# Design review: a minibinder for ribosomal protein bL21

The target is bL21, a protein of the large ribosomal subunit, from Alphaproteobacteria.

Target sequence: MFAVVRTGGKQYRVATDDRIVVEKIDGEEGSIVTLESLMQAEGETLSAGGTVTAEIVEQAKGDKIIIFKKKRRHNYRRKNGHRQQLTVLRITSIA

Starting binder, a helical design of 93 residues: DDELLNLIVEIAEGERRRSIRSMERVIELWRERGYGRTAELLRRMARAAIRGESERRIRELQREVIREGLSEDMLFYAQMFAIAAMVFIARHP

In silico complex, binder last:
Amino acid sequence: MFAVVRTGGKQYRVATDDRIVVEKIDGEEGSIVTLESLMQAEGETLSAGGTVTAEIVEQAKGDKIIIFKKKRRHNYRRKNGHRQQLTVLRITSIA
Amino acid sequence: DDELLNLIVEIAEGERRRSIRSMERVIELWRERGYGRTAELLRRMARAAIRGESERRIRELQREVIREGLSEDMLFYAQMFAIAAMVFIARHP
Repeated sequence: MFAVVRTGGKQYRVATDDRIVVEKIDGEEGSIVTLESLMQAEGETLSAGGTVTAEIVEQAKGDKIIIFKKKRRHNYRRKNGHRQQLTVLRITSIA
Repeated sequence: DDELLNLIVEIAEGERRRSIRSMERVIELWRERGYGRTAELLRRMARAAIRGESERRIRELQREVIREGLSEDMLFYAQMFAIAAMVFIARHP
């Protein structure tokens, strides 16, 4: 069984027990959150919407964001010292 | 495959013109990857959706896609395309 979920402005293909890394979701490690489900499929059964739950496995910081400036003449690759805050989720149910 | 996923979501949620372009792009990707028979079935789904046909027609075509014996990954994206087409019909009667 698979779902498409949306969080942090991005979409993810997930199945139960999958781990995904998303933009930070507030909550303690071990807590359960509900993700927006866009689409689900199980065998021949197709549905829009549905419900997806996930466990927060880790609250982490990712790699530094590299921001490219389009105007090359007076810009260069600028490494930002700020790390994006991320949440590691494990998909617990798809219904 | 982020490109297919993003295109499929655009089909379901985008403005009519953008959704249609995304359908065309998905079909093109299927052809490029050697799934010509499946691409034709997806094209029929897209036509049915653009014409405002019933969701039943989309489900009939998806049953034909299932018989193509696609890999698990490609079957997933074809199923999501079918859902997106049904959502499109509901949004653009």

The site consists mostly of strands. Target F2, V4, L38, M39, A41 and L46 offer nonpolar surface, target R6 and R13 add positive charge, and a loop carries target G43 and E44. The binder meets it with helices 1, 4 and 5. Residues below belong to the binder unless marked as the target's.

All structures and outcomes here are computed predictions, and no binding has been measured. Each step modifies the working design, meaning the best one so far.

## Helix 1 and helix 4

Consider L5R+N6Y. Relative to the starting design, predicted affinity is sharply lowered. L5 lies against target V4, Q11 and Y12, while N6 only grazes target Q11. The variant cannot be placed reliably on the target. A charge in leucine's packing site is a plausible cause, though N6Y may contribute.

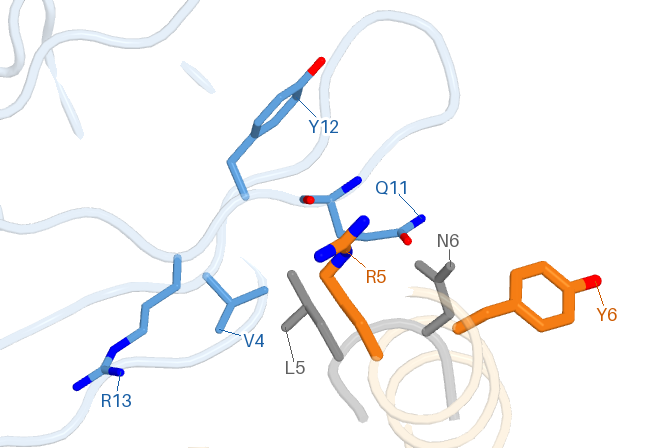
L5R+N6Y near target V4, Q11, Y12 and R13, with old side chains gray, new ones orange and target residues blue. In every panel, a dashed line is a polar contact in that particular model; a bond that most other predictions lack is treated as absent in the text.

The I8Y+R63K replacements are predicted to reduce affinity. I8 rests on target M39, which tyrosine hardly reaches, and K63 loses the arginine's faint contact with target E44. Q62 gains a hydrogen bond to the backbone of target E44, but V9 leaves target L38, suggesting that helix 1 sits less snugly.

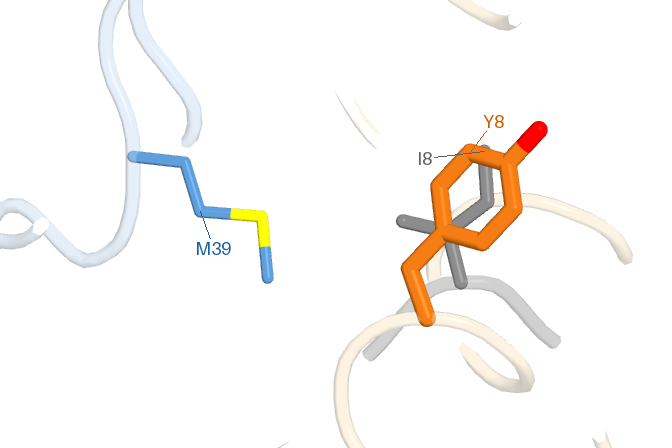
I8Y beside target M39.

With A12Y+I66M, the binder is expected to bind far more strongly, and it becomes the working design. Where alanine only brushes target M39, Y12 covers target L38 and M39 and hydrogen-bonds to that leucine's backbone. M66 adds target G43 to the existing contact with target E44, which R63 now also meets. Filling unused space at position 12 is an attractive explanation, but the two replacements share the credit.

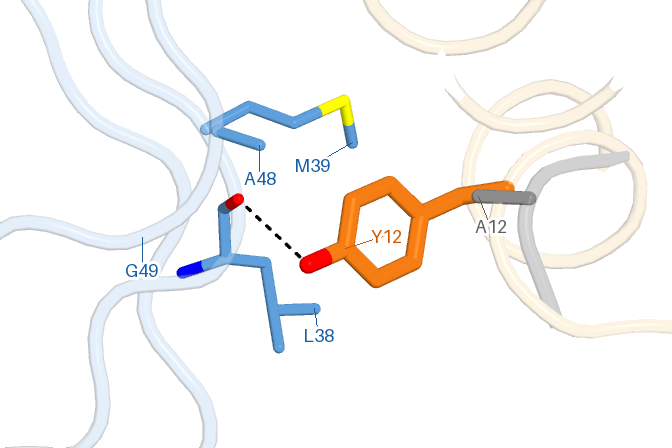
A12Y among target L38, M39, A48 and G49.

Consider Y12D+E13Q. Predicted affinity falls far below that of the working design. D12 keeps target M39 but loses both the packing and the hydrogen bond to target L38. Neutral Q13 gives up the salt bridge to target R6, and E72 leaves target F2. Helix 1 appears to lose two neighboring anchors at once.

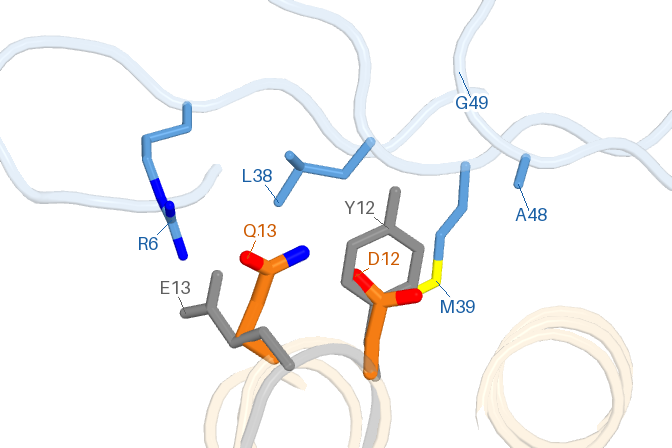
Y12D+E13Q with target R6, L38 and M39.

The Q62M+P93Q replacements enhance modelled affinity and are carried forward. Position 62 on helix 4 touches target L46 before and after, while loop position 93 has no lasting target contact in either form. Methionine may be a better nonpolar partner for leucine, although the contacts alone do not explain the gain.

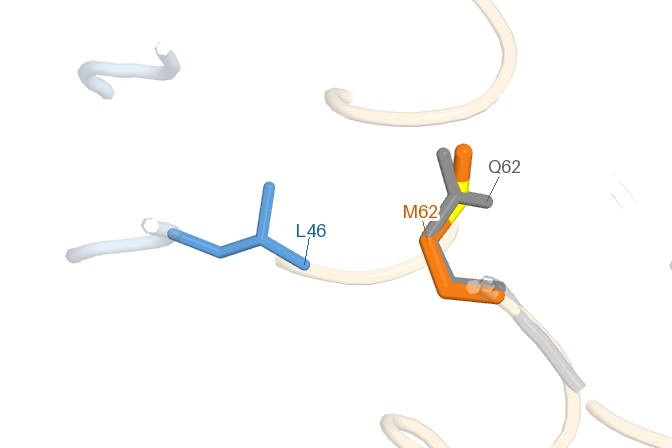
Q62M beside target L46.

## Helix 5 and the target strands

With D73W+I83Q, predicted binding is far weaker than for the working design. D73 forms a salt bridge with target R13, and I83 nestles among target M39, L46, S47 and A48. No dependable bound arrangement emerges for the variant. Removing the charge pair or making a packed position polar could each be responsible.

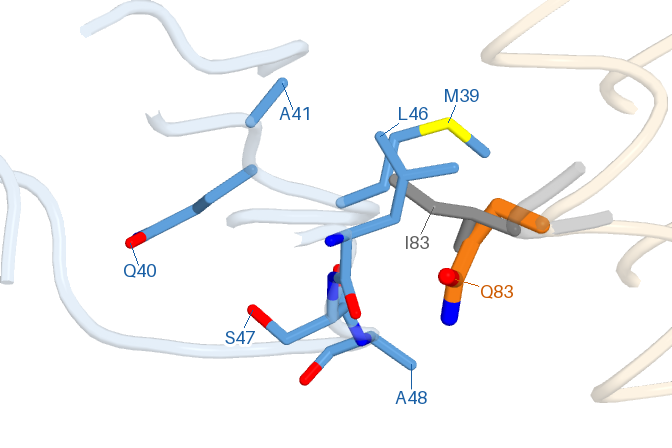
I83Q among target M39, L46, S47 and A48.

Consider D73Q+Q79H. Computed affinity is greatly lowered, and the binder's placement is again uncertain. The charge facing target R13 is gone, as is Q79, which lies on target A41 and L46 and hydrogen-bonds to the backbone of target G43. A rigid histidine ring may not reproduce that geometry.

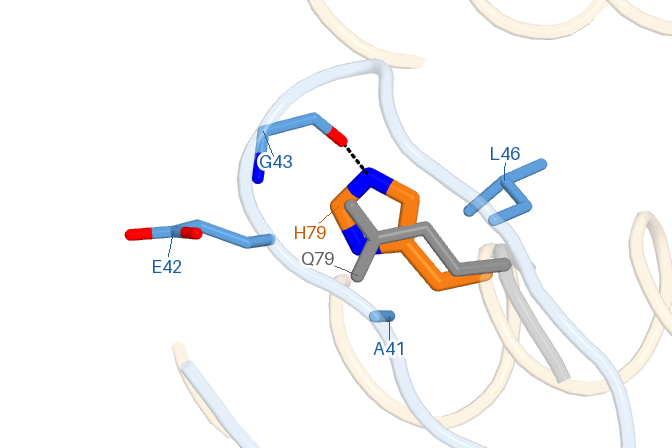
Q79H near target A41, E42, G43 and L46.

The Y12L+M80Q replacements strongly reduce predicted affinity. L12 reaches target M39 but not target L38, and its side chain cannot hydrogen-bond. Q80 still meets target V4 and M39, but an amide probably suits these nonpolar partners less well than methionine. M62 also loses target L46.

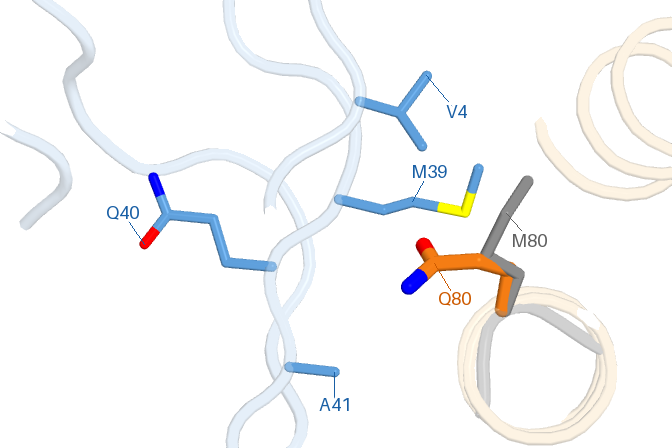
M80Q near target V4, M39, Q40 and A41.

## Around target L38, E44 and L46

With M66K+V87Y, the binder is expected to bind much more weakly than the working design. K66 gains a salt bridge to target E44 but leaves target G43, and Y87, like valine, only skims target A48. Although Y12 now reaches target A48, M62 and M86 lose target L46, and R63 loses target E44. The new charge pair apparently cannot repay the lost packing.

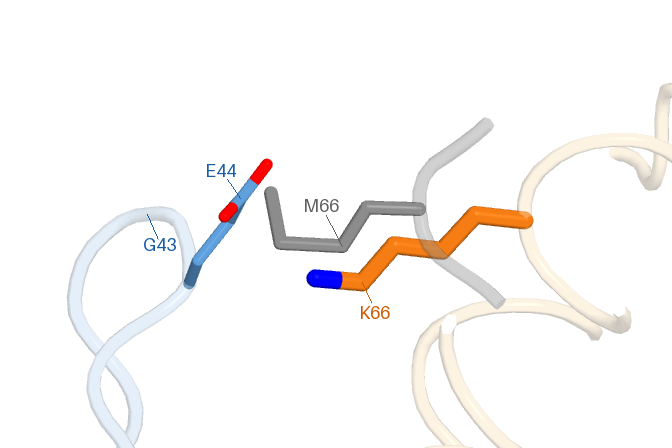
M66K beside target G43 and E44.

Consider R59M+D73Y. Predicted affinity drops steeply. R59 hydrogen-bonds to the backbone of target L46, whereas methionine merely lies against that residue, and M62 loses hold of it. Y73 trades the salt bridge to target R13 for a glancing contact. Either polar loss could matter.

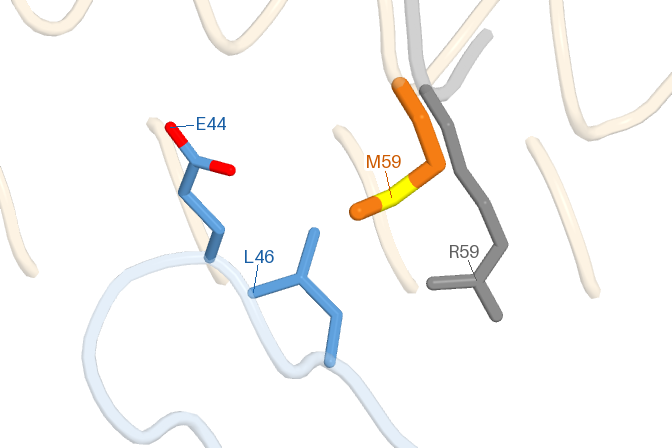
R59M near target E44 and L46.

The V9L+Y12R replacements are roughly neutral for predicted affinity and are not kept. R12 preserves tyrosine's packing and its bond to the backbone of target L38, adding another to the backbone of target A48. L9 keeps target Q11 but loses target L38, and L5, M66 and M80 also shed some packing. Arginine seems able to fill tyrosine's role, though gains and losses may be cancelling.

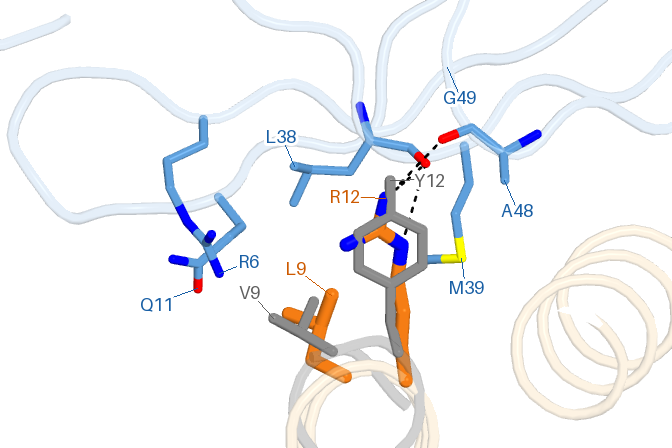
V9L+Y12R with target Q11, L38, M39 and A48.

With Y12E+M66H, modelled binding is weaker than for the working design. Like aspartate and leucine, E12 holds target M39 but loses target L38. H66 gains a hydrogen bond to the backbone of target G43 while leaving target E44, and M62 parts from target L46. This again suggests that position 12 needs both reach and a hydrogen-bond donor.

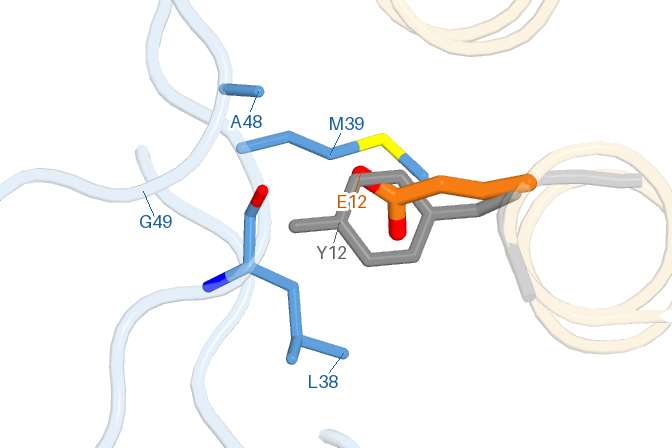
Y12E among target L38, M39, A48 and G49.

## The binder's first loop and helix 2

Consider E15P+W30F. Predicted affinity is raised, and both replacements enter the working design. Neither loop position 15 nor position 30 on helix 2 touches the target consistently, before or after, and M66 loses target E44. The contacts do not explain the gain; an effect on the binder's own fold, such as proline stiffening the loop, is possible.

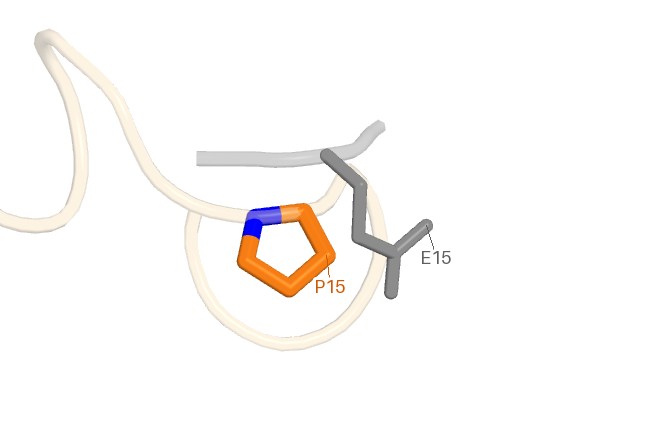
E15P, with no target residue close enough to draw.

## The contact faces of helices 5 and 1

The E72I+Q79Y replacements greatly reduce computed affinity. I72 loses glutamate's contact with target F2. Y79 reaches that residue instead and retains glutamine's contacts, including the bond to target G43. However, L5 loses target Y12, M80 loses target A41, and M66 shifts from target G43 to target E44. The larger ring may unsettle the surrounding fit.

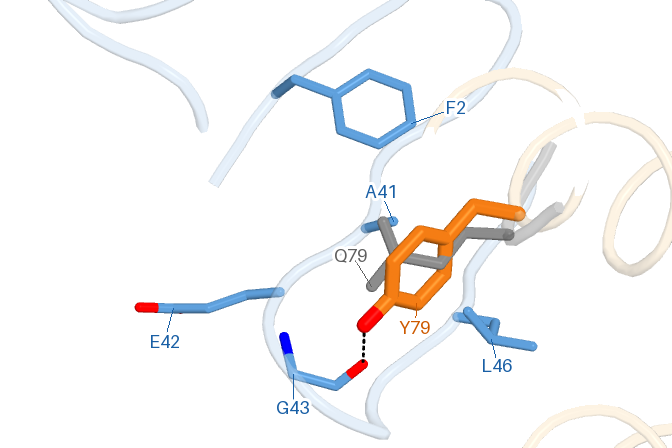
Q79Y with target F2, A41, G43 and L46.

With L5F+E13Y, the binder is expected to bind about as strongly as the working design, which stays unchanged. F5 keeps target Q11 and Y12 but not target V4. Y13 exchanges the salt bridge for a hydrogen bond to target R6 and packing against target R6 and L38. R63 and M66 gain interactions with target E44, perhaps offsetting packing lost by I8, V9 and M80.

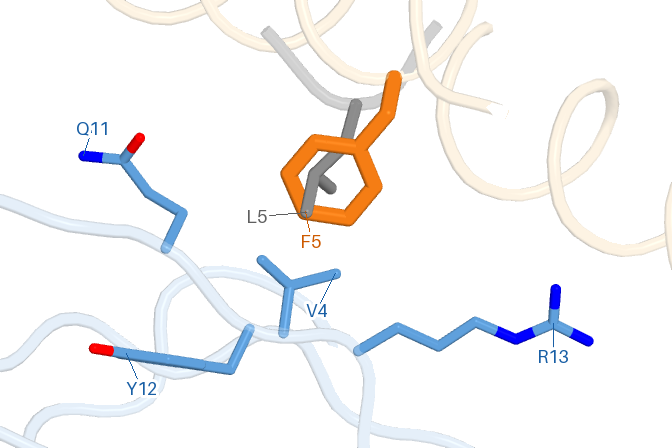
L5F near target V4, Q11, Y12 and R13.

Consider Y77L+I83V. Relative to the working design, predicted affinity is lowered. L77 loses a marginal contact with target R13, and L5 leaves target Y12. V83 keeps all of isoleucine's partners, but with one carbon fewer it may fill the space less completely.

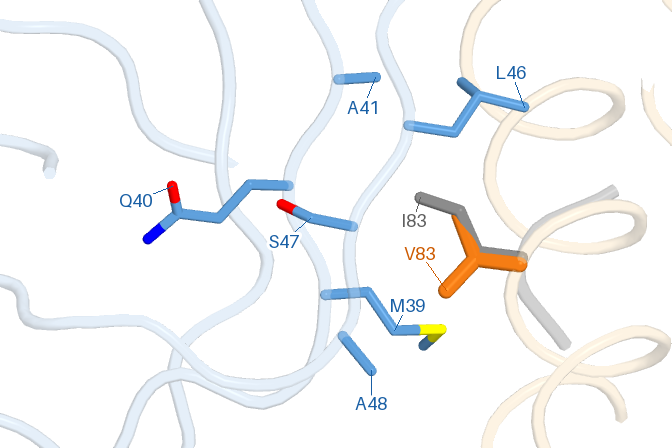
I83V among target M39, L46, S47 and A48.

The Q79W+M86V replacements sharply reduce predicted affinity. W79 lies across target A41, G43 and L46 without glutamine's hydrogen bond, and the shorter V86 no longer reaches target L46. R59 and M62 also lose target L46, and R63 loses target E44, suggesting that these helix 5 changes displace helix 4.

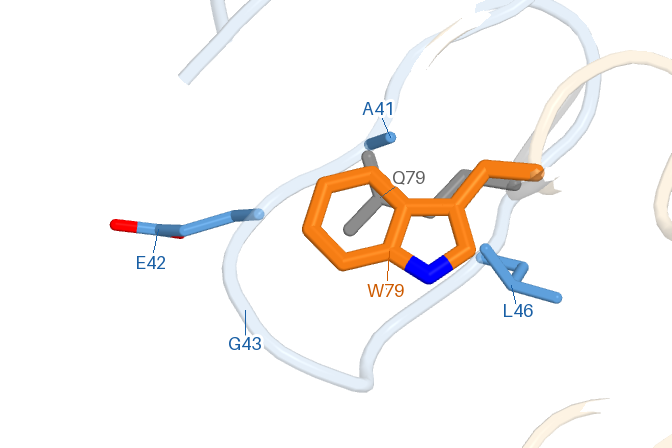
Q79W near target A41, E42, G43 and L46.

With L5A+E72Q, modelled binding is weaker than for the working design. A5 gives up leucine's contacts with target V4, Q11 and Y12, and Q72 loses target F2. Packing by I8, V9 and M80 also thins. Alanine is probably too small to seat this end of helix 1, although E72Q may share the cost.

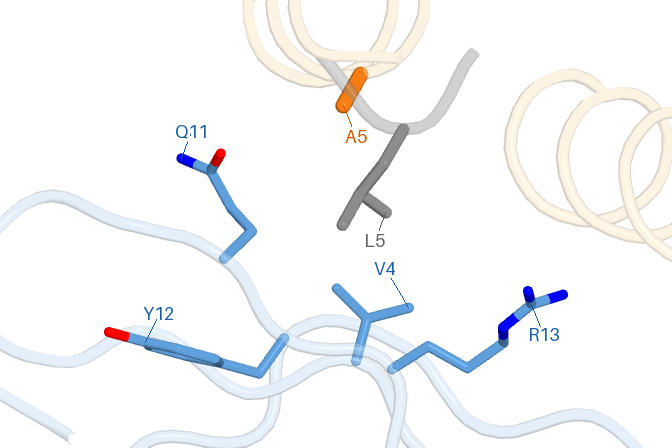
L5A near target V4, Q11, Y12 and R13.

## The whole interface

The best design carries A12Y+E15P+W30F+Q62M+I66M+P93Q. It is predicted to bind far more strongly than the starting binder, and its interface is modelled with confidence.

Final sequence: DDELLNLIVEIYEGPRRRSIRSMERVIELFRERGYGRTAELLRRMARAAIRGESERRIRELMREVMREGLSEDMLFYAQMFAIAAMVFIARHQ

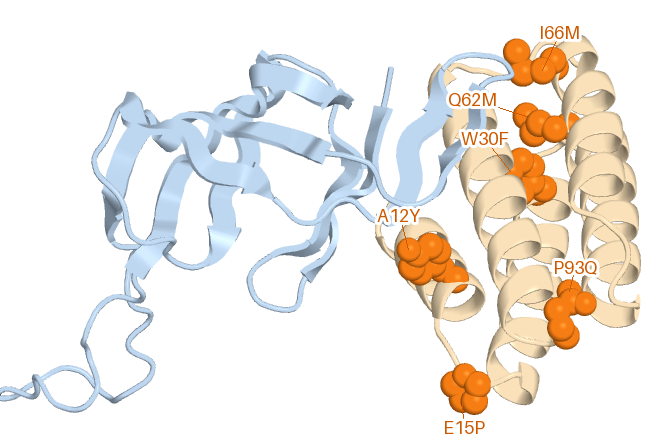
The final complex, with the target pale blue, the binder pale orange and side chains that differ from the start as orange spheres.

Because every step pairs two replacements, preferences at single positions are inferences. On helix 1, the predictions favor a long hydrogen-bond donor at position 12, tyrosine or possibly arginine, that covers target L38 and M39 and reaches the backbone there. They also favor a sizeable nonpolar residue at 5, isoleucine at 8, and a partner for target R6 at 13, such as glutamate or tyrosine.

On helices 4 and 5, they favor nonpolar packing from M62, M80, I83 and M86 across target V4, M39 and L46, with M66 against the target loop and E72 and F76 against target F2. The preferred polar anchors are D73 for target R13, Q79 for the backbone of target G43, and R59 for the backbone of target L46.

The predictions argue against short or acidic residues at 12, aromatic rings at 79, removing the charge at 73, making 5, 80 or 83 polar, and shrinking 5, 83 or 86. They also give little reason to pursue a new salt bridge or hydrogen bond at the expense of packing around target L46.